Biochemist: How does a small helical protein grip a site made mostly of loops and crowded with carboxylates, which are costly to strip of water? The target is a SiaC family regulatory phosphoprotein domain-containing protein from Crocinitomicaceae, and the binder has 65 residues.

Target: MNEFKTDGTPKTPSISGEVENGQISIKGICIPEDARNFFLPFRDWLLEFTEYTSNKINVEVDLEYFNTSTSNILLDVFKHLHRTAQSKEVSITWVYEEDDVDMKEVGEDYQIMVGDIIELKSKSILN

Starting binder: MSYLEKARRRFGSEEEAERFVEAAIEENPKYRRILDRRERAAGSERELAEIIAVLAKRIYRARNR

Structural biologist: The starting design offers lysines and arginines, mainly from helices 3 and 4, to the target's E64 and its acidic stretch from E97 to E105. Smaller nonpolar patches lie around target I29, I31 and Y65. Every structure and binding change we discuss is a computational prediction, not an observation.

Biochemist: Each round modifies the parent sequence, meaning the best design so far. Does A41K retain, exceed or fall short of the starting design's binding?

Structural biologist: It is predicted to fall far short. Binder A41, in helix 3, nestles against target K11, I29 and I31, with a backbone hydrogen bond to K11. The variant has no reliable placement. I infer that lysine is too long for this spot and brings positive charge too near K11.

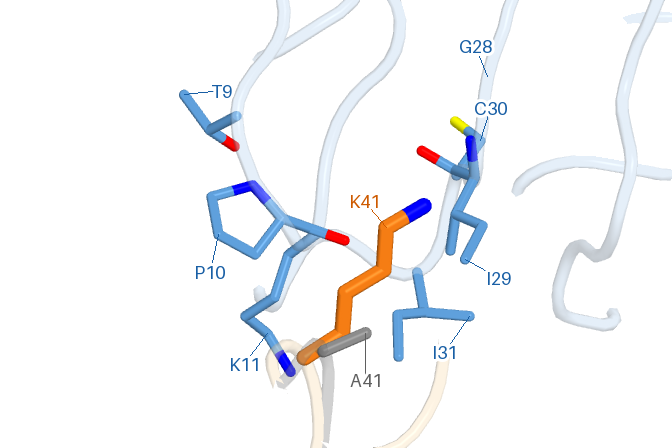
A41K is overlaid on the earlier pose near target K11, I29 and I31, with the old side chain gray, the new one orange and target residues blue. Dashes in these pictures mark polar contacts in a single prediction; only those that persist from model to model count as bonds in the text.

Biochemist: How would you describe the impact of Y3L+A62V?

Structural biologist: Negligible, by prediction, so the parent sequence stays. Binder Y3, in helix 1, only grazes target F66 and V106, while leucine rests against D102. In helix 4, valine meets target D99 as A62 did. Binder R38 gains a hydrogen bond to the target's E64 backbone, but binder Y31 and R65 lose theirs to D99 and the E98 backbone. These shifts may cancel.

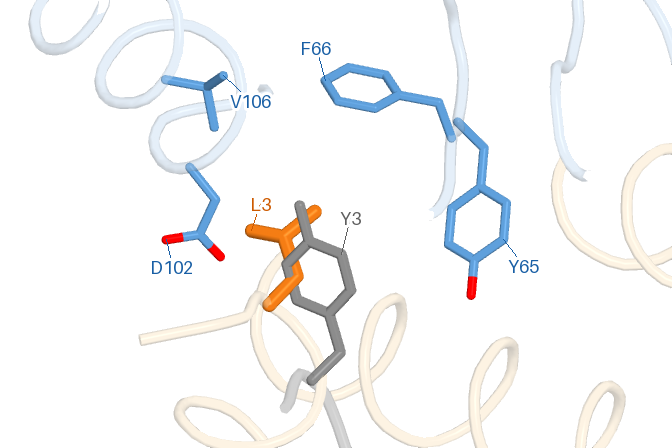
Y3L is shown with target Y65, F66, D102 and V106.

Biochemist: Is R58Q bad news for binding?

Structural biologist: Yes, predicted binding suffers badly. Binder R58, in helix 4, forms salt bridges with target E97, D99 and D100. Glutamine is shorter and neutral, presumably leaving that cluster uncompensated, and no dependable complex emerges.

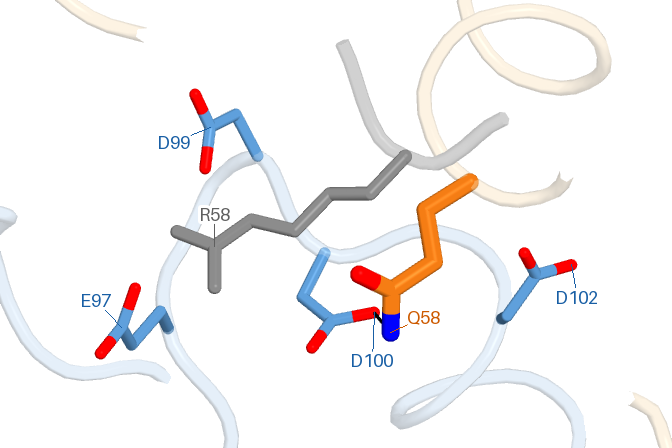
R58Q is shown with target E97, D99, D100 and D102.

Biochemist: Does K57Y give better affinity than the parent sequence has?

Structural biologist: Yes, better predicted affinity, and it is carried forward. Binder K57, in helix 4, gives up a salt bridge with target D102, and tyrosine lies against that residue instead. Binder Y3 also gains a hydrogen bond to target E105. Perhaps the ring and the new bond are worth more than a flexible lysine's ion pair.

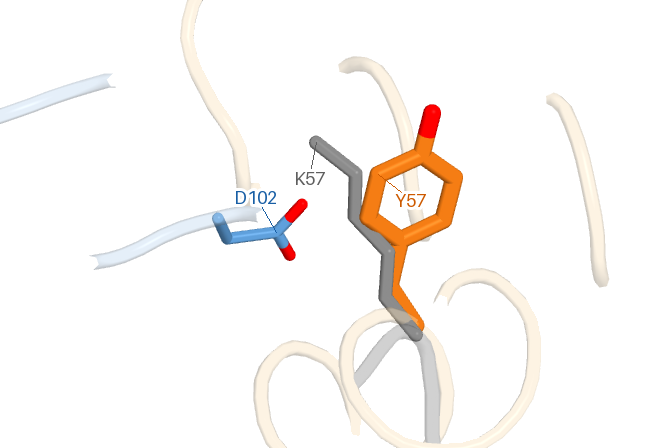
K57Y is shown beside target D102.

Biochemist: What does R38E+I51R do to affinity?

Structural biologist: It lowers predicted affinity sharply, leaving no credible pose. Binder R38, in helix 3, pairs with target E64, hydrogen-bonds to its backbone and touches Y65. Binder I51, in helix 4, also contacts Y65. Glutamate could repel E64, and arginine could crowd the ring, but their effects can't be separated here.

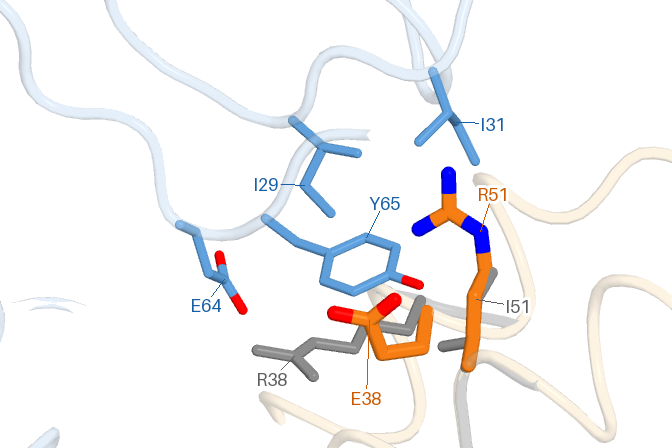
R38E+I51R is overlaid on the earlier pose near target I29, I31, E64 and Y65.

Biochemist: Is R65I likely to make the binder stickier?

Structural biologist: No, it is expected to be far less sticky, and its position on the target becomes uncertain. R65, the binder's C-terminal residue, hydrogen-bonds to the backbone of target E98 and leans on V101. Isoleucine could suit valine, but offers the acidic loop neither charge nor a side-chain donor.

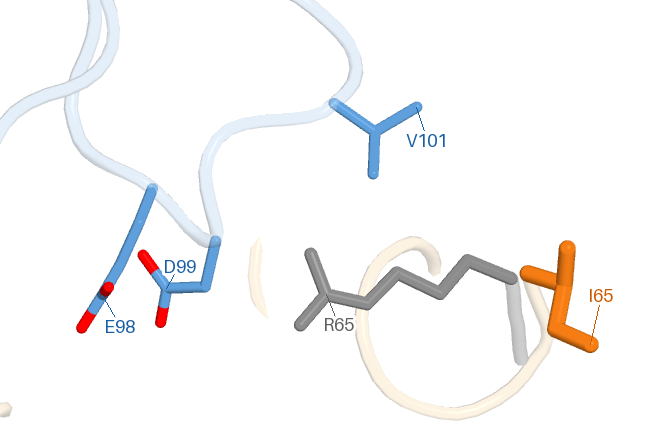
R65I is shown with target E98, D99 and V101.

Biochemist: Does R38Y match, beat or trail the parent sequence?

Structural biologist: It trails far behind in predicted binding. The tyrosine settles against target I29 and E64 without arginine's salt bridge or hydrogen bond. Binder Y3, I51 and Y57 also lose their respective contacts with target E105, Y65 and D102. The ring seems to disturb the fit well beyond its own neighborhood.

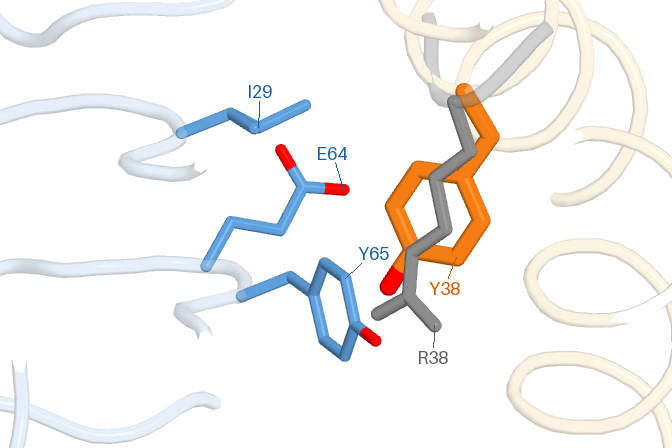
R38Y is shown with target I29, E64 and Y65.

Biochemist: What is the impact of R65E?

Structural biologist: Strongly negative, most likely. No convincing pose replaces the one in which arginine reaches target E98 and V101. Glutamate adds a carboxylate beside an acidic loop. Since neutral isoleucine also fares badly, repulsion can't be the whole explanation, and arginine itself probably contributes.

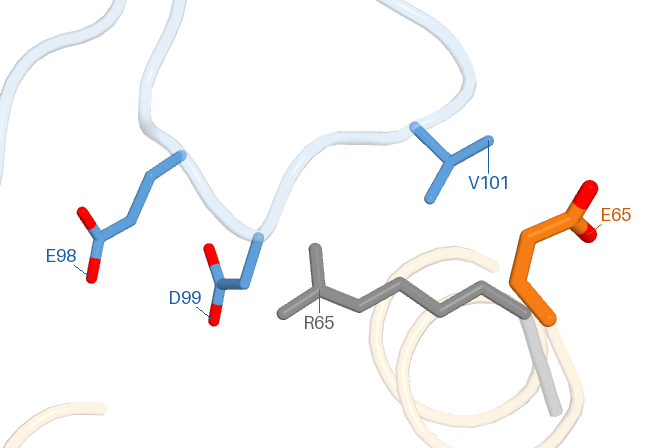
R65E is shown with target E98, D99 and V101.

Biochemist: Is R38Y+A41S bad news?

Structural biologist: Yes, modelled binding suffers greatly, and the binder has no settled placement. The changes remove the arginine facing target E64 and add a hydroxyl beside I29 and I31. R38Y is already very damaging alone, so this says little about serine.

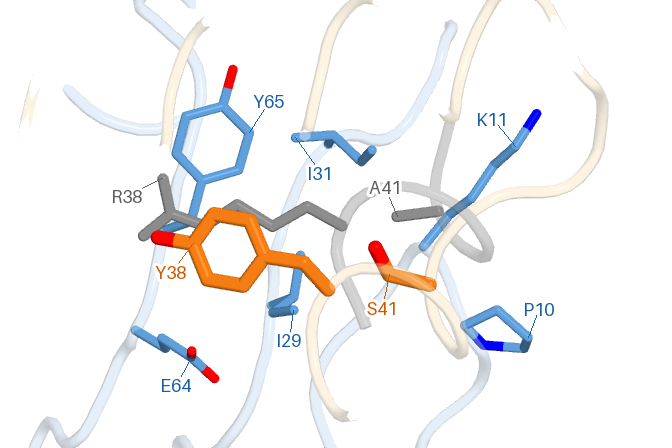
R38Y+A41S is shown with target K11, I29, I31, E64 and Y65.

Biochemist: Does R37Q improve affinity?

Structural biologist: No, predicted affinity is much poorer. Binder R37, in helix 3, makes a salt bridge with target E64. Glutamine can't keep that pairing, and the complex becomes uncertain. Neighboring R38 apparently can't compensate.

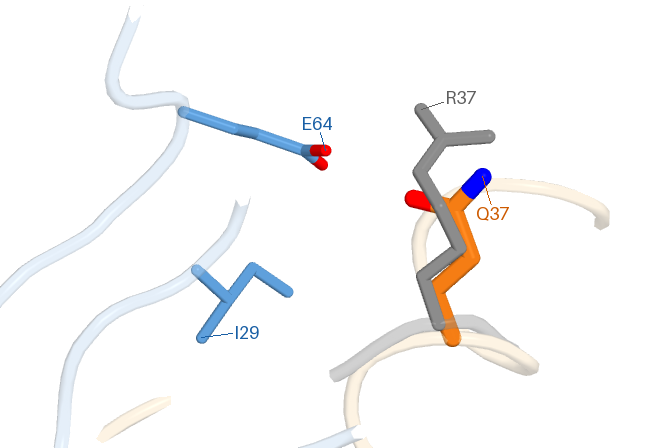
R37Q is overlaid on the earlier pose near target I29 and E64.

Biochemist: What does E26A+I51A do to affinity?

Structural biologist: It raises predicted affinity, and both changes join K57Y in the parent sequence. Binder position 26, in helix 2, has no consistent target contact before or after. A51 still touches target Y65. Binder R37 now also packs against target E64, while R38 loses its salt bridge there. Less bulk may let the helices settle, or less negative charge may suit this acidic target, but neither change is isolated.

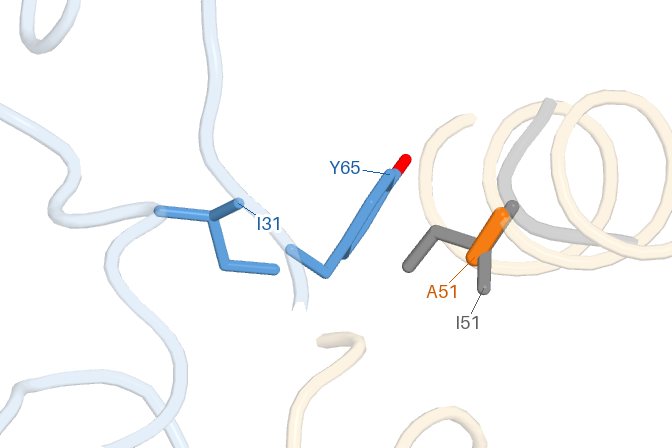
I51A is shown with target I31 and Y65.

Biochemist: Is R38Q likely to make it stickier?

Structural biologist: No, likely far less sticky, with no trustworthy pose. In this parent sequence, binder R38 simply rests on target Y65, so a lost salt bridge can't explain the drop. Arginine's reach, or its charge acting at longer range, may still matter.

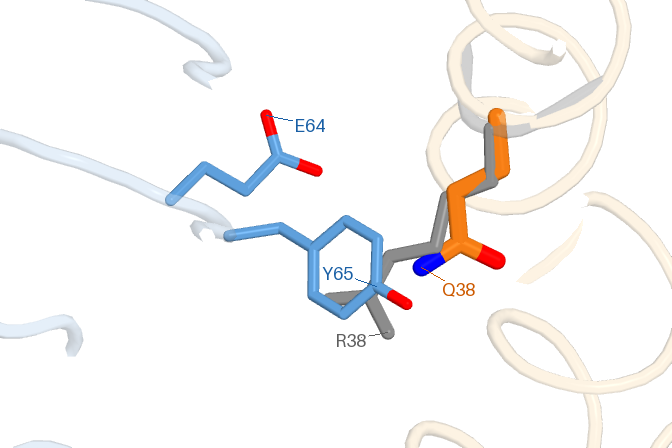
R38Q is overlaid on the earlier pose near target E64 and Y65.

Biochemist: Does Y57D+A62H retain, exceed or fall short of the parent sequence's binding?

Structural biologist: It falls far short in the prediction, which finds no clear docking arrangement. Binder Y57 lies against target D102, where aspartate would confront a like charge. Binder A62 sits against target D99, where histidine might be too bulky. Either could be responsible.

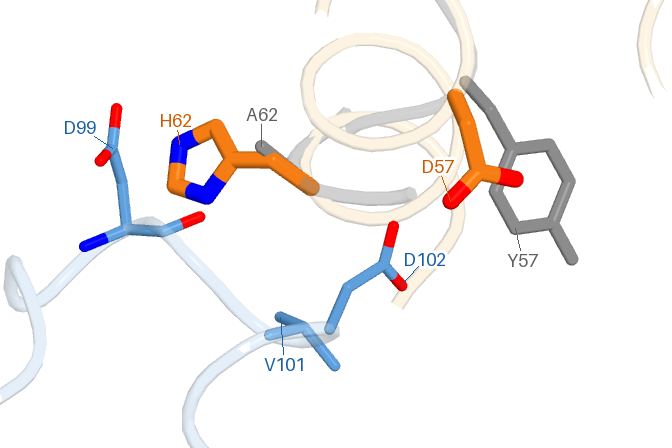
Y57D+A62H is overlaid on the earlier pose near target D99, V101 and D102.

Biochemist: How would you describe the impact of R37V+R40F?

Structural biologist: Very negative, most likely, and the pose is unresolved. Binder R37 both packs and pairs with target E64, whereas R40, also in helix 3, only brushes P10. Given R37Q, losing R37 could be enough, so phenylalanine's effect is unknown.

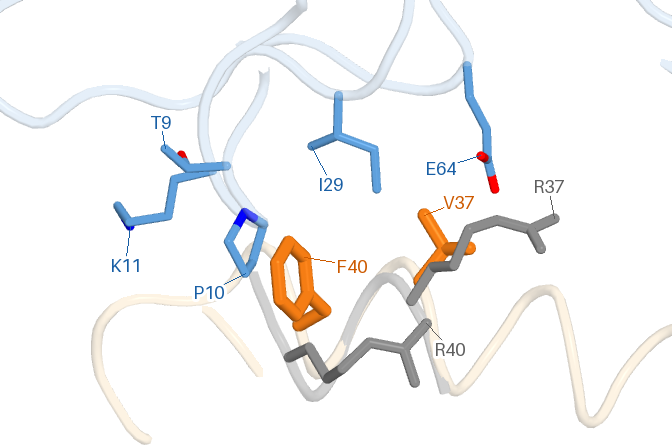
R37V+R40F is overlaid on the earlier pose near target P10, K11, I29 and E64.

Biochemist: Is N28S+E47S bad news for binding?

Structural biologist: Yes, predicted binding drops steeply, with no reliable complex. Binder N28 is in a loop without lasting target contact. Binder E47, in helix 4, pairs with target K11 but lies near the like-charged E33. Serine would remove both attraction and repulsion. The salt bridge may matter more, though N28S could also unsettle the binder's fold.

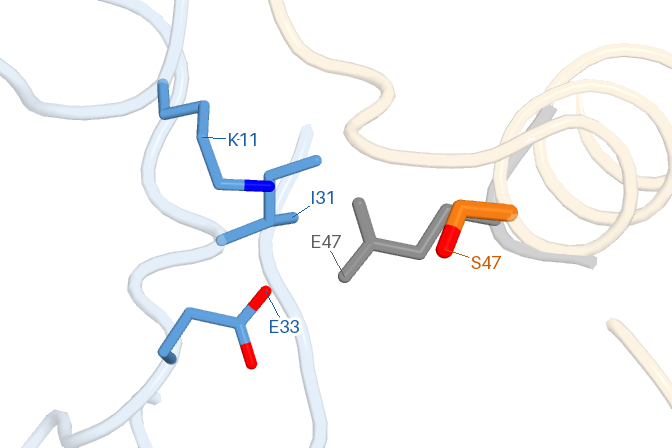
E47S is overlaid on the earlier pose near target K11, I31 and E33.

Biochemist: Does Y57F give better affinity?

Structural biologist: No, much poorer computed affinity. Phenylalanine sits against target D102 just as tyrosine does, so the contacts don't explain it. Only the hydroxyl is missing, which suggests that its polarity matters on this acidic surface.

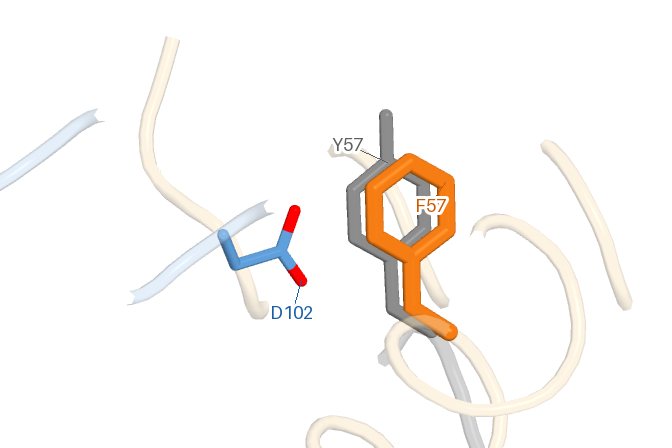
Y57F is shown beside target D102.

Biochemist: What does Y3W do to affinity?

Structural biologist: It lowers it greatly, in the prediction. Binder Y3 touches target D102 and V106 and hydrogen-bonds to E105. Tryptophan keeps that packing and reaches F66 and M103, but lacks the hydrogen bond. That loss, or the extra bulk, may outweigh the broader contact.

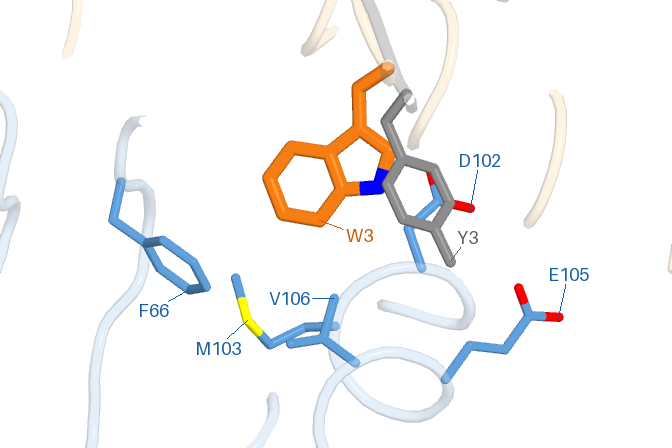
Y3W is shown with target F66, D102, M103, E105 and V106.

Biochemist: Is R58L likely to make the binder stickier?

Structural biologist: No, far less sticky by prediction, and it can't be placed with confidence. Leucine has no way to replace arginine's salt bridges with target E97, D99 and D100. With glutamine also faring badly, this cluster appears to need a long, positive side chain.

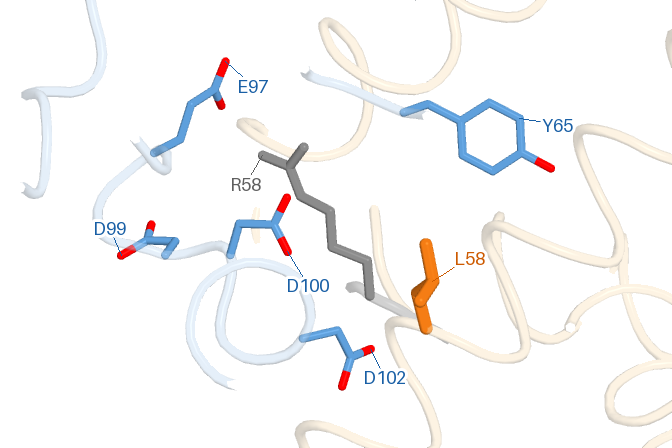
R58L is shown with target Y65, E97, D99, D100 and D102.

Biochemist: Which design comes out best overall?

Structural biologist: The one carrying E26A+I51A+K57Y. It is predicted to bind far better than the starting design, and its modelled interface is confident.

Final binder: MSYLEKARRRFGSEEEAERFVEAAIAENPKYRRILDRRERAAGSERELAEAIAVLAYRIYRARNR

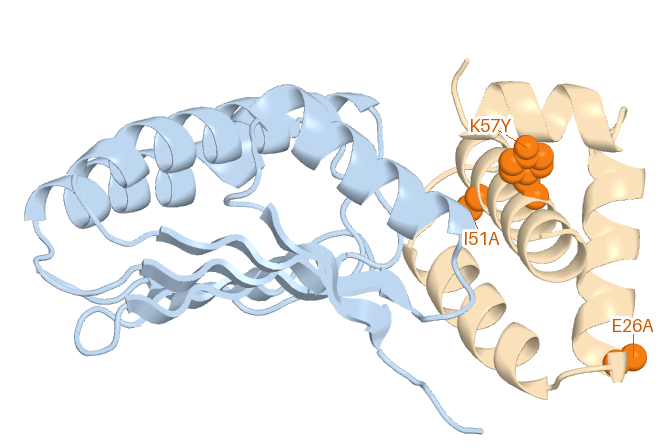
The final complex shows the target in pale blue and the binder in pale orange, with side chains that differ from the start as orange spheres.

Biochemist: So what does this target want from a binder?

Structural biologist: The predictions favor arginine at binder position 58 for the target's E97, D99 and D100, at 37 for E64, at 38 against Y65, and at 65 beside V101 and the acidic loop. Binder K30, Y31 and R61 also serve the acidic stretch, though none is changed here.

They favor tyrosine at binder position 57 against target D102, and tyrosine over tryptophan at 3, within reach of E105. Small side chains suit binder 41, by target I29 and I31, and apparently 51, by Y65. The evidence for A51, for A26 and for keeping E47 opposite target K11 comes only from paired changes.

They argue against replacing the arginines at 37, 38, 58 or 65, putting carboxylates opposite the target's acids, placing lysine at 41, or removing the hydroxyl at 57.